# Fitting a nanobody to a Lichenihabitans response regulator

How should a binder cover a surface where greasy side chains sit beside charged ones? The target, a response regulator from Lichenihabitans, offers helices and loops that mix leucine, methionine and tyrosine with glutamates and an arginine. Burying nonpolar groups is usually favorable, but charges stripped of water need new partners.

Nothing here is measured in a lab: the structures and the outcomes are all computed predictions.

Target sequence: MDVRPTILVVDDEILLAEVACDIIDSAGMKAVFRRSIADALSYMAEHADNTVALFTDINLTSPMSGIELAVYVAEEWPHVAICVTSGISLDRPTRIPDKASFLTKPWRHEDILVFAETACGQPKAAG

Starting nanobody: QVQLQESGGGLVQPGGSLRLSCSASGSSIGILIAGWYRQALGKQRELVANITRGGTADYIDSVKGRFTISRDNAKNMVYLQMNSLKPEDTAVYFCNAFILPKSEGKKVEEYWGQGTQVTVSS

Here is the predicted structure of the unmutated complex.
């Protein structure tokens, strides 16, 4: 079993999710990709103890958005760092958890690395 | 098979109140996230409110202070109390839930109800 800390990536756009996953893997963490809220919740129900972060797009294929996923994860698993991302380039949504960070697409390689390293190694560093 | 069923819709005057109910039937014990959505004629379905298993609720700005989402986990019920109703609240209201079945499959699925009409009119 891969014992690296896991970052769960939730996005319905496969190519962007693969870029994010490659960046996470290059930082020495395990990336797990899911395309829907239901699949993300199924993963967390089984694997939350080794999951250190959620990286989720707002706009998914369900009418329920990644914001609702982020709120649920923040409540159920307080150890999980959260980043919410959006391609619509709006300001930080008021409904995401206070502890969550927000990234507009396109993100830079460094933005994902900082999030991943903060979630895994040093919770007190930058959020 | 899990099914969601809404009730409590109807016709009401502006300023009035309605309470919507959503019943989850079947072999389910794990409503993880539930919500109410609405769709007005000619518009896209929009979030109204959601509630987590622990009771954390969130609302769109246009209903804050007027609507309250709640749940009864023992009865597998989700409620939307709608007060101070306005004509712009007229819509079909849908219950939505992400549910983990009792079986050990650990597979969460998304369910929708059929919708209940709320009409706010003089």
């Amino acid at each position: 079993m891969d014992v690296r800390p896991t970052i769960l990536v939730v996005d319905d756009e496969i190519l962007l999710a693969e870029v994010a996953c490659d960046i996470i893997d290059s930082a020495g963490m395990k990336a797990v990709f899911r395309r829907s809220i239901a699949d993300a919740l199924s993963y967390m129900a089984e694997h939350a103890d080794n999951t250190v972060a959620l990286f989720t797009d707002i706009n998914l294929t369900s009418p329920m958005s990644g914001i609702e996923l982020a709120v649920y994860v923040a409540e159920e698993w307080p150890h999980v760092a959260i980043c919410v991302t959006s391609g619509i380039s709006l300001d930080r949504p008021t409904r995401i958890p206070d502890k969550a960070s927000f990234l507009t697409k396109p993100w830079r390689h460094e933005d994902i690395l900082v999030f991943a390293e903060t979630a895994c190694g040093q919770p007190k560093a930058a959020g | 098979q899990v099914q969601l069923q809404e009730s409590g819709g109807g016709l009401v005057q502006p300023g009035g109140s309605l309470r919507l109910s959503c019943s989850a039937s079947g072999s389910s014990i794990g409503i993880l996230i539930a919500g109410w959505y609405r769709q007005a004629l000619g518009k896209q379905r929009e979030l109204v409110a959601n509630i987590t298993r622990g009771g954390t609720a969130d609302y769109i700005d246009s209903v804050k202070g007027r609507f309250t989402i709640s749940r009864d986990n023992a009865k597998n019920m989700v409620y939307l109390q709608m007060n101070s109703l306005k004509p712009e609240d007229t819509a079909v209201y849908f219950c939505n839930a992400f549910i983990l079945p009792k079986s050990e499959g650990k597979k969460v699925e998304e369910y929708w109800g059929q919708g209940t009409q709320v009409t706010v009119s003089s």

Numbering is sequential along each chain, with no antibody scheme. Every change is made in the nanobody, whose binding loops are CDR1, CDR2 and CDR3. Each mutant is built from and compared with the working design, the best so far.

## L32W and I33M

Problem: In CDR1, Leu32 touches target Leu41 and Tyr72, while Ile33 touches target Met64 and Tyr72. What do tryptophan and methionine do here?

Solution: The pair is predicted to be neutral and is not kept. Trp32 additionally reaches target Ala45 and Trp77, and Met33 reaches Glu68, but binder Asn50 loses its hydrogen bond to that glutamate. Gains and losses may cancel.

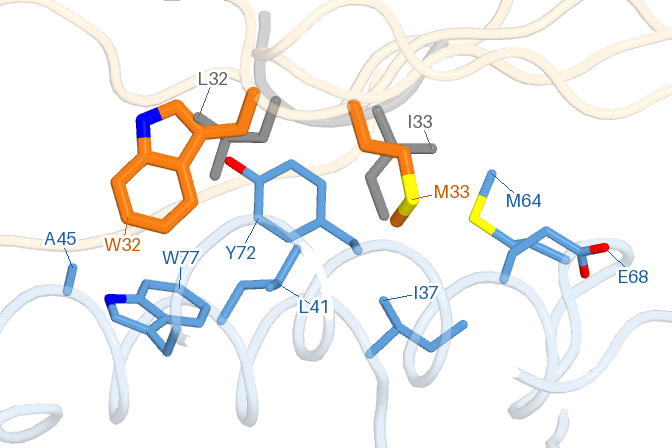
L32W and I33M, with old side chains gray, new ones orange, and target residues, including Leu41, Met64 and Tyr72, blue. Each close-up shows one of several predicted models, with close polar atoms joined by dashes; the text counts only contacts that most of the models share.

## T52K and E110Y

Problem: Thr52 in CDR2 lies against target Tyr72 and hydrogen-bonds to Glu75. Glu110 in CDR3 hydrogen-bonds to target Ser62. How do lysine and tyrosine compare?

Solution: This mutant ranks lower. Lys52 rests on target Val71 and Tyr72 without pairing with Glu75, and Tyr110 meets Pro63. Losing the old hydrogen bonds may outweigh a new one from binder Tyr37 to the target backbone.

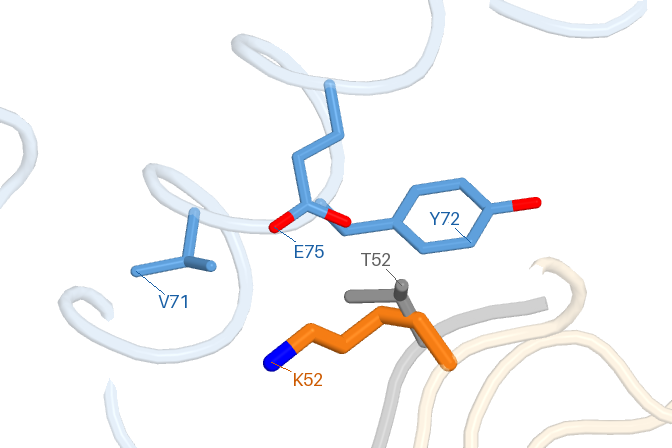
T52K beside target Val71, Tyr72 and Glu75.

## T52S and G54R

Problem: Thr52 bonds to target Glu75 and touches Tyr72, while its CDR2 neighbor Gly54 only grazes Glu75 and Glu76. What follows from serine and arginine?

Solution: The ranking hardly moves, so the working design stays. Ser52 keeps the hydrogen bond but leaves Tyr72, and Arg54 forms a salt bridge with Glu76 and bonds to the Glu75 backbone. Lost nonpolar contact may offset these additions.

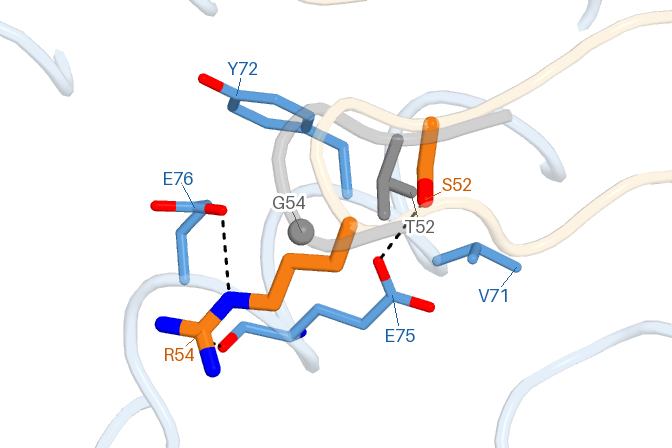
T52S and G54R with target Tyr72, Glu75 and Glu76.

## L32P and K106N

Problem: Leu32 sits against target Leu41 and Tyr72, and Lys106 in CDR3 just brushes target Ser42 and Ala45. What happens with proline and asparagine?

Solution: The mutant ranks higher and becomes the working design. Pro32 keeps leucine's partners, while Asn106 meets target Ala45 and Glu46 and makes a backbone hydrogen bond to Ser42. Binder Thr52 and Thr56 also gain contact with target Val71. Proline may stiffen CDR1, or asparagine may seat CDR3 better, but neither is tested alone.

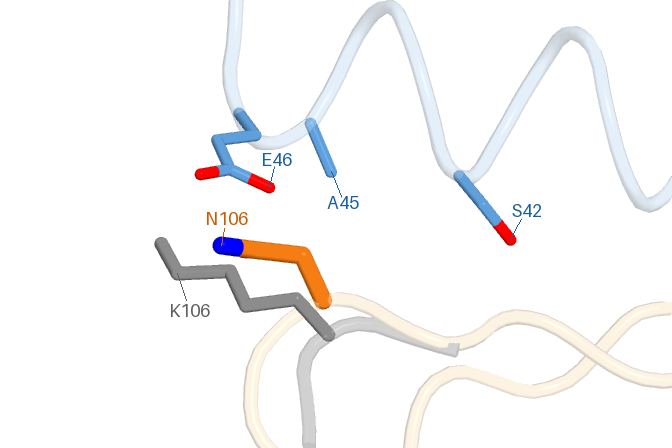
K106N near target Ser42, Ala45 and Glu46.

## P32D and V108S

Problem: Pro32 touches target Leu41 and Tyr72. Val108 in CDR3 also touches Leu41, and its backbone bonds to target Ser42. How do aspartate and serine fare?

Solution: They are predicted to be strongly deleterious. The nanobody can no longer be placed reliably, so its new contacts are unknown. Polar groups probably make a poor cover for Leu41, though either change could be responsible.

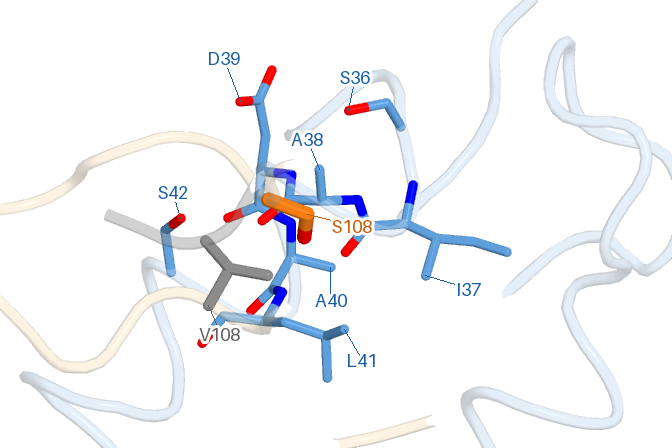
V108S, laid onto the earlier design's pose, near target Ala38, Leu41 and Ser42.

## F98L and N106Y

Problem: Phe98 in CDR3 nestles among target Ile37, Ala38, Leu41 and Met64. Asn106 meets target Ser42, Ala45 and Glu46. What comes of shrinking the first and enlarging the second?

Solution: The result is about level, and neither change is kept. Leu98 retains Ile37 and Met64, while binder Val108 picks up Ala38, perhaps compensating. Tyr106 stays on Ala45 and Glu46 without the backbone bond to Ser42.

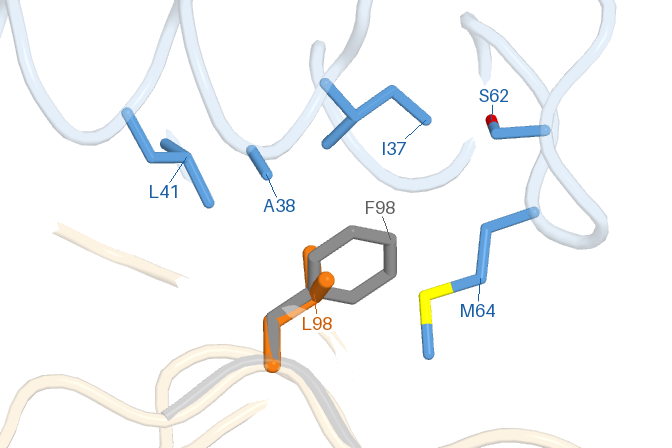
F98L among target Ile37, Ala38, Leu41 and Met64.

## T56F

Problem: Thr56 in CDR2 leans on target Val71 and hydrogen-bonds to Glu75. What does phenylalanine do in its place?

Solution: It ranks far lower. Phe56 still touches Val71 but has no hydroxyl for Glu75, and a new backbone bond from binder Gly54 to that glutamate does not rescue it. The likely cost is a bulky nonpolar ring where a carboxylate needs a donor.

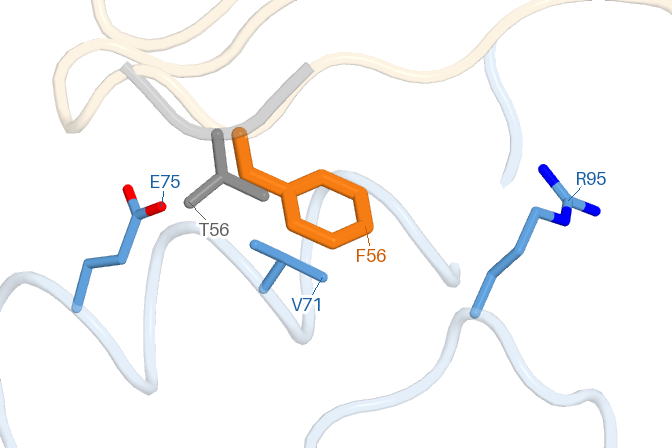
T56F with target Val71, Glu75 and Arg95.

## N50R

Problem: Asn50 in CDR2 hydrogen-bonds to target Glu68. How does a positively charged arginine compare?

Solution: The change is predicted to be deleterious. Arg50 forms a salt bridge with Glu68, and binder Asp58 no longer sits near that like charge. Both look favorable, so the contacts do not explain the result. Arginine may simply be too large here.

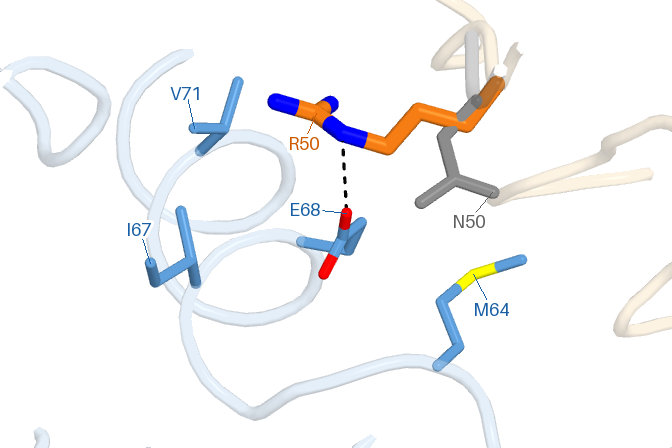
N50R near target Met64, Ile67 and Glu68.

## D58L and L100Y

Problem: Asp58 in CDR2 forms a salt bridge with target Arg95 but lies close to the negative Glu68. Leu100 in CDR3 skims target Ala45. What do leucine at 58 and tyrosine at 100 bring?

Solution: Together they rank lower. Leu58 gives up Arg95 and lies against Glu68, while Tyr100 finds no consistent partner. Losing the arginine contact is a plausible cause, though Tyr100 may share the blame.

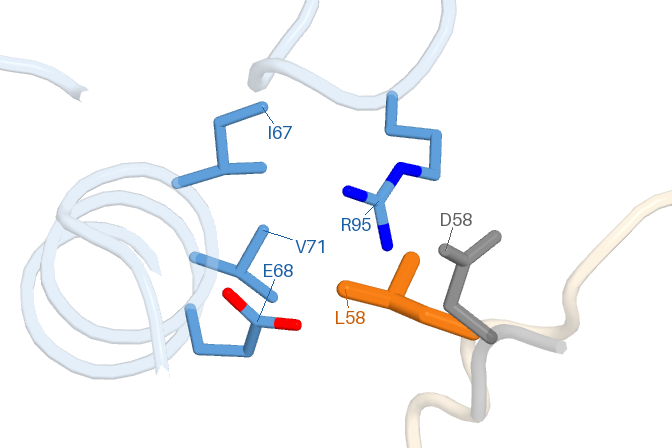
D58L beside target Glu68, Val71 and Arg95.

## F98Y and E109K

Problem: Phe98 covers the target patch around Ile37 and Met64, while Glu109 in CDR3 scarcely reaches target Ala38. Do an added hydroxyl and a reversed charge matter?

Solution: The prediction is neutral, leaving the working design unchanged. Tyr98 keeps phenylalanine's contacts, and Lys109 stays at the margin. The ring probably does the same job with or without a hydroxyl.

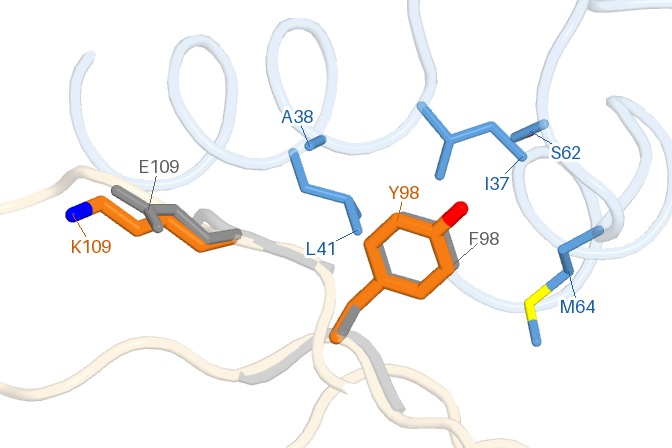
F98Y and E109K with target Ile37, Ala38, Leu41 and Met64.

## D58Y

Problem: Asp58 is attracted to target Arg95 and repelled by target Glu68. What happens when it alone becomes tyrosine?

Solution: This change is predicted to be beneficial and joins the working design. Tyr58 lies against Arg95, with both the salt bridge and the close like charge gone. Aromatic rings suit arginine's flat, charged end, so tyrosine probably relieves the repulsion while holding a partner that leucine lets go.

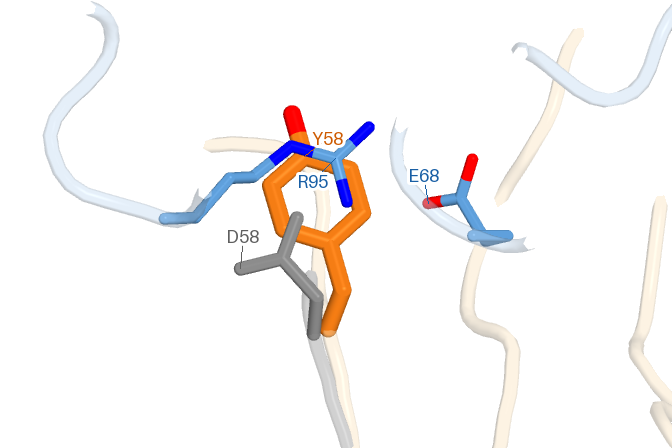
D58Y with target Glu68 and Arg95.

## F98L

Problem: Phe98 still spans target Ile37, Ala38, Leu41 and Met64. What does leucine do by itself?

Solution: The mutant ranks about the same and is set aside. Leu98 again holds only Ile37 and Met64, and binder Val108 again takes up Ala38. This suggests that the patch needs nonpolar cover, but not necessarily a ring.

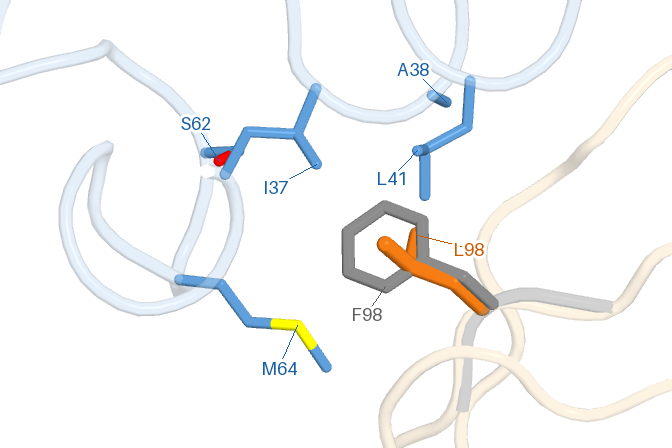
F98L against target Ile37, Ala38, Leu41 and Met64.

## L100I

Problem: Leu100 makes only glancing contact with target Ala45. Does moving its branch point make a difference?

Solution: Isoleucine is predicted to be neutral, and leucine stays. Ile100 is just as loosely engaged with Ala45, so the exact shape probably matters little.

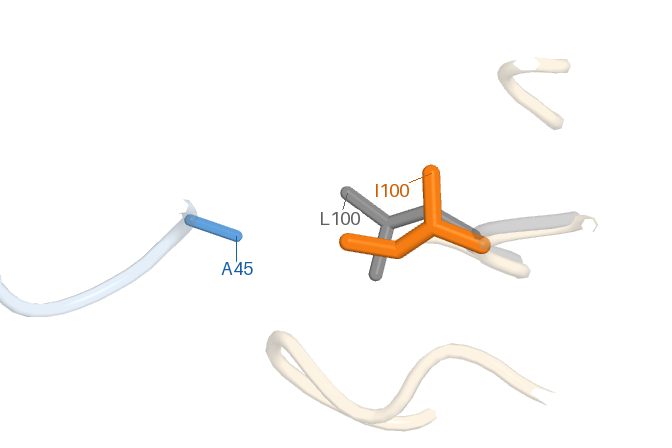
L100I near target Ala45.

## L100T and N106S

Problem: Leu100 grazes target Ala45, and Asn106 rests on Ala45 and Glu46. How do small hydroxyl side chains perform here?

Solution: The ranking holds steady, and neither is adopted. Thr100 has no lasting contact, while Ser106 keeps asparagine's partners and adds a hydrogen bond to Glu46. That bond may be worth little more than one to water.

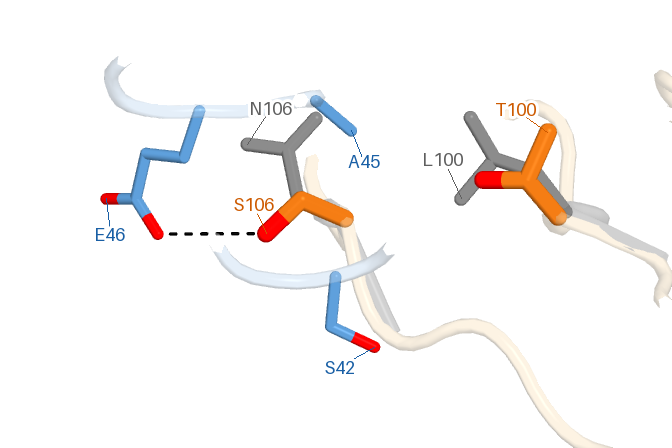
L100T and N106S with target Ser42, Ala45 and Glu46.

## T56F and E110Q

Problem: Thr56 touches target Val71 and bonds to Glu75, while Glu110 now only brushes target Ser62 and Pro63. How does phenylalanine fare alongside glutamine?

Solution: This mutant ranks far lower. Gln110 settles against Pro63, but Phe56 again loses the bond to Glu75. Since T56F alone also gives a large drop, it is the likely cause.

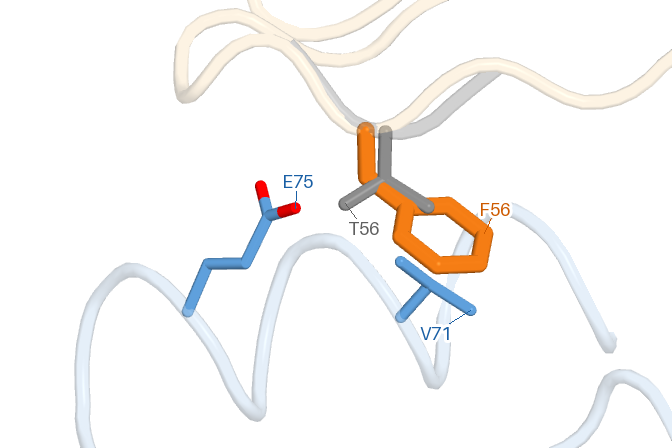
T56F beside target Val71 and Glu75.

## R53Y and E110S

Problem: Arg53 in CDR2 forms a salt bridge with target Glu76, and Glu110 hovers near target Ser62 and Pro63. What if they become tyrosine and serine?

Solution: The pair ranks higher and is carried forward. Tyr53 trades the salt bridge for contact with target Tyr72, while Ser110 only skims Pro63. Binder Asn96 and Phe98 now reach Pro63, and binder Asn50 reaches target Met64. Aromatic contact may help, or the smaller serine may let neighbors settle closer; the effects cannot be separated.

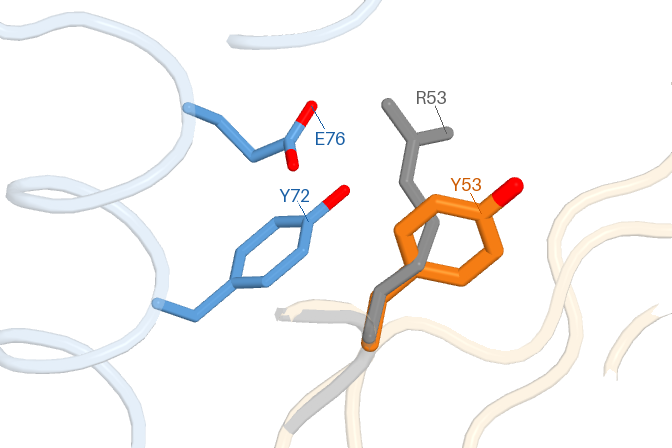
R53Y with target Tyr72 and Glu76.

## G54R and F98Y

Problem: Gly54 lightly touches target Glu75, and Phe98 covers its nonpolar patch, now including target Pro63. What do arginine and tyrosine do in this setting?

Solution: They are predicted to be neutral and are left out. Arg54 again pairs with target Glu76 and bonds to the Glu75 backbone, while Tyr98 loses Pro63 and binder Pro32 loses target Leu41. Once more, the added salt bridge seems to bring no net gain.

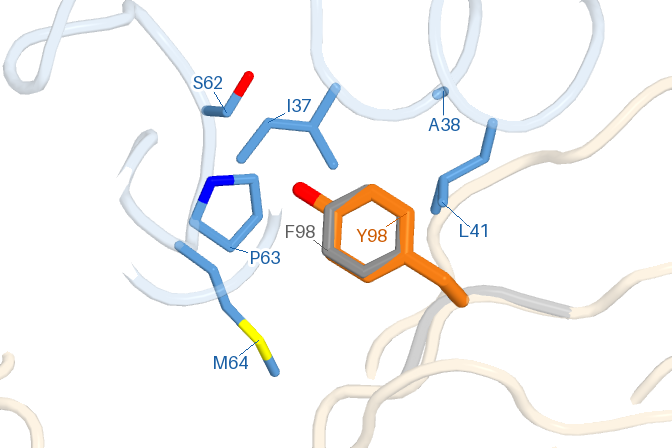
F98Y among target Ile37, Leu41, Pro63 and Met64.

## Y53F and Y58D

Problem: Tyr53 rests on target Tyr72, and Tyr58 on target Arg95. What follows when the first loses its hydroxyl and the second returns to aspartate?

Solution: The mutant ranks lower. Phe53 keeps Tyr72, while Asp58 regains both its salt bridge and its closeness to target Glu68. The reversion is the likelier cause, given the result for D58Y alone.

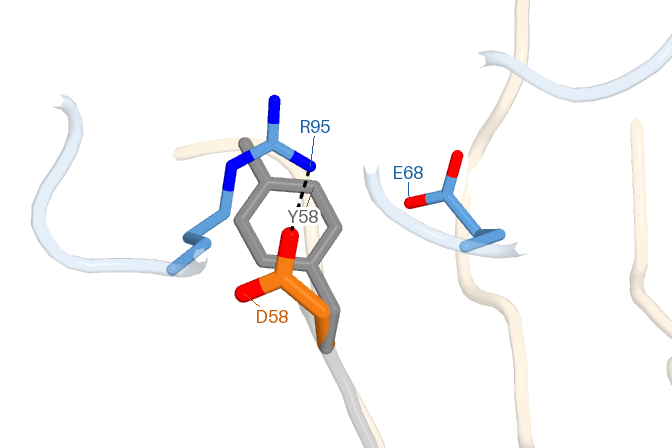
Y58D with target Glu68 and Arg95.

## The final design: L32P, R53Y, D58Y, K106N and E110S

The best design carries these five changes. It ranks far higher than the start, and its interface is predicted with confidence.

Final nanobody: QVQLQESGGGLVQPGGSLRLSCSASGSSIGIPIAGWYRQALGKQRELVANITYGGTAYYIDSVKGRFTISRDNAKNMVYLQMNSLKPEDTAVYFCNAFILPKSEGNKVESYWGQGTQVTVSS

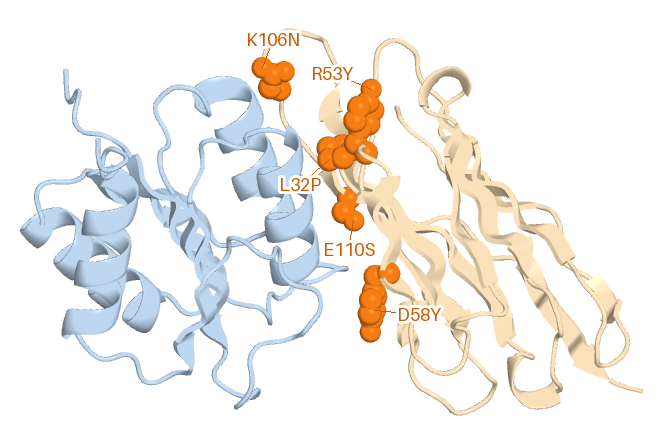
The whole final complex, with the target pale blue, the binder pale orange, and side chains that differ from the start as orange spheres.

## What this target wants from a binder

The predictions favor nonpolar cover over the target's Ile37, Ala38, Leu41, Met64 and Tyr72, supplied by binder Pro32, Ile33, Phe98 and Val108. Position 98 also accepts leucine or tyrosine. From the nanobody framework, Tyr37 bonds to the backbone of target Met64, and Trp112 covers target Pro63.

In CDR2, they favor compact hydrogen-bond donors facing the acids: binder Asn50 for target Glu68, and binder Thr52 and Thr56 for target Glu75. Tyrosine is preferred to aspartate at binder position 58, against target Arg95. Tyrosine at 53, against target Tyr72, is favored together with serine at 110, as is proline at 32 with asparagine at 106. Binder positions 54, 106 and 109 appear tolerant, and 100 accepts isoleucine or threonine.

The predictions argue most strongly against phenylalanine at 56 and against making 32 and 108 polar together. They also disfavor arginine at 50 and, less certainly, lysine at 52. Charge pairing alone is a poor guide here, since no mutant that adds a salt bridge ranks higher.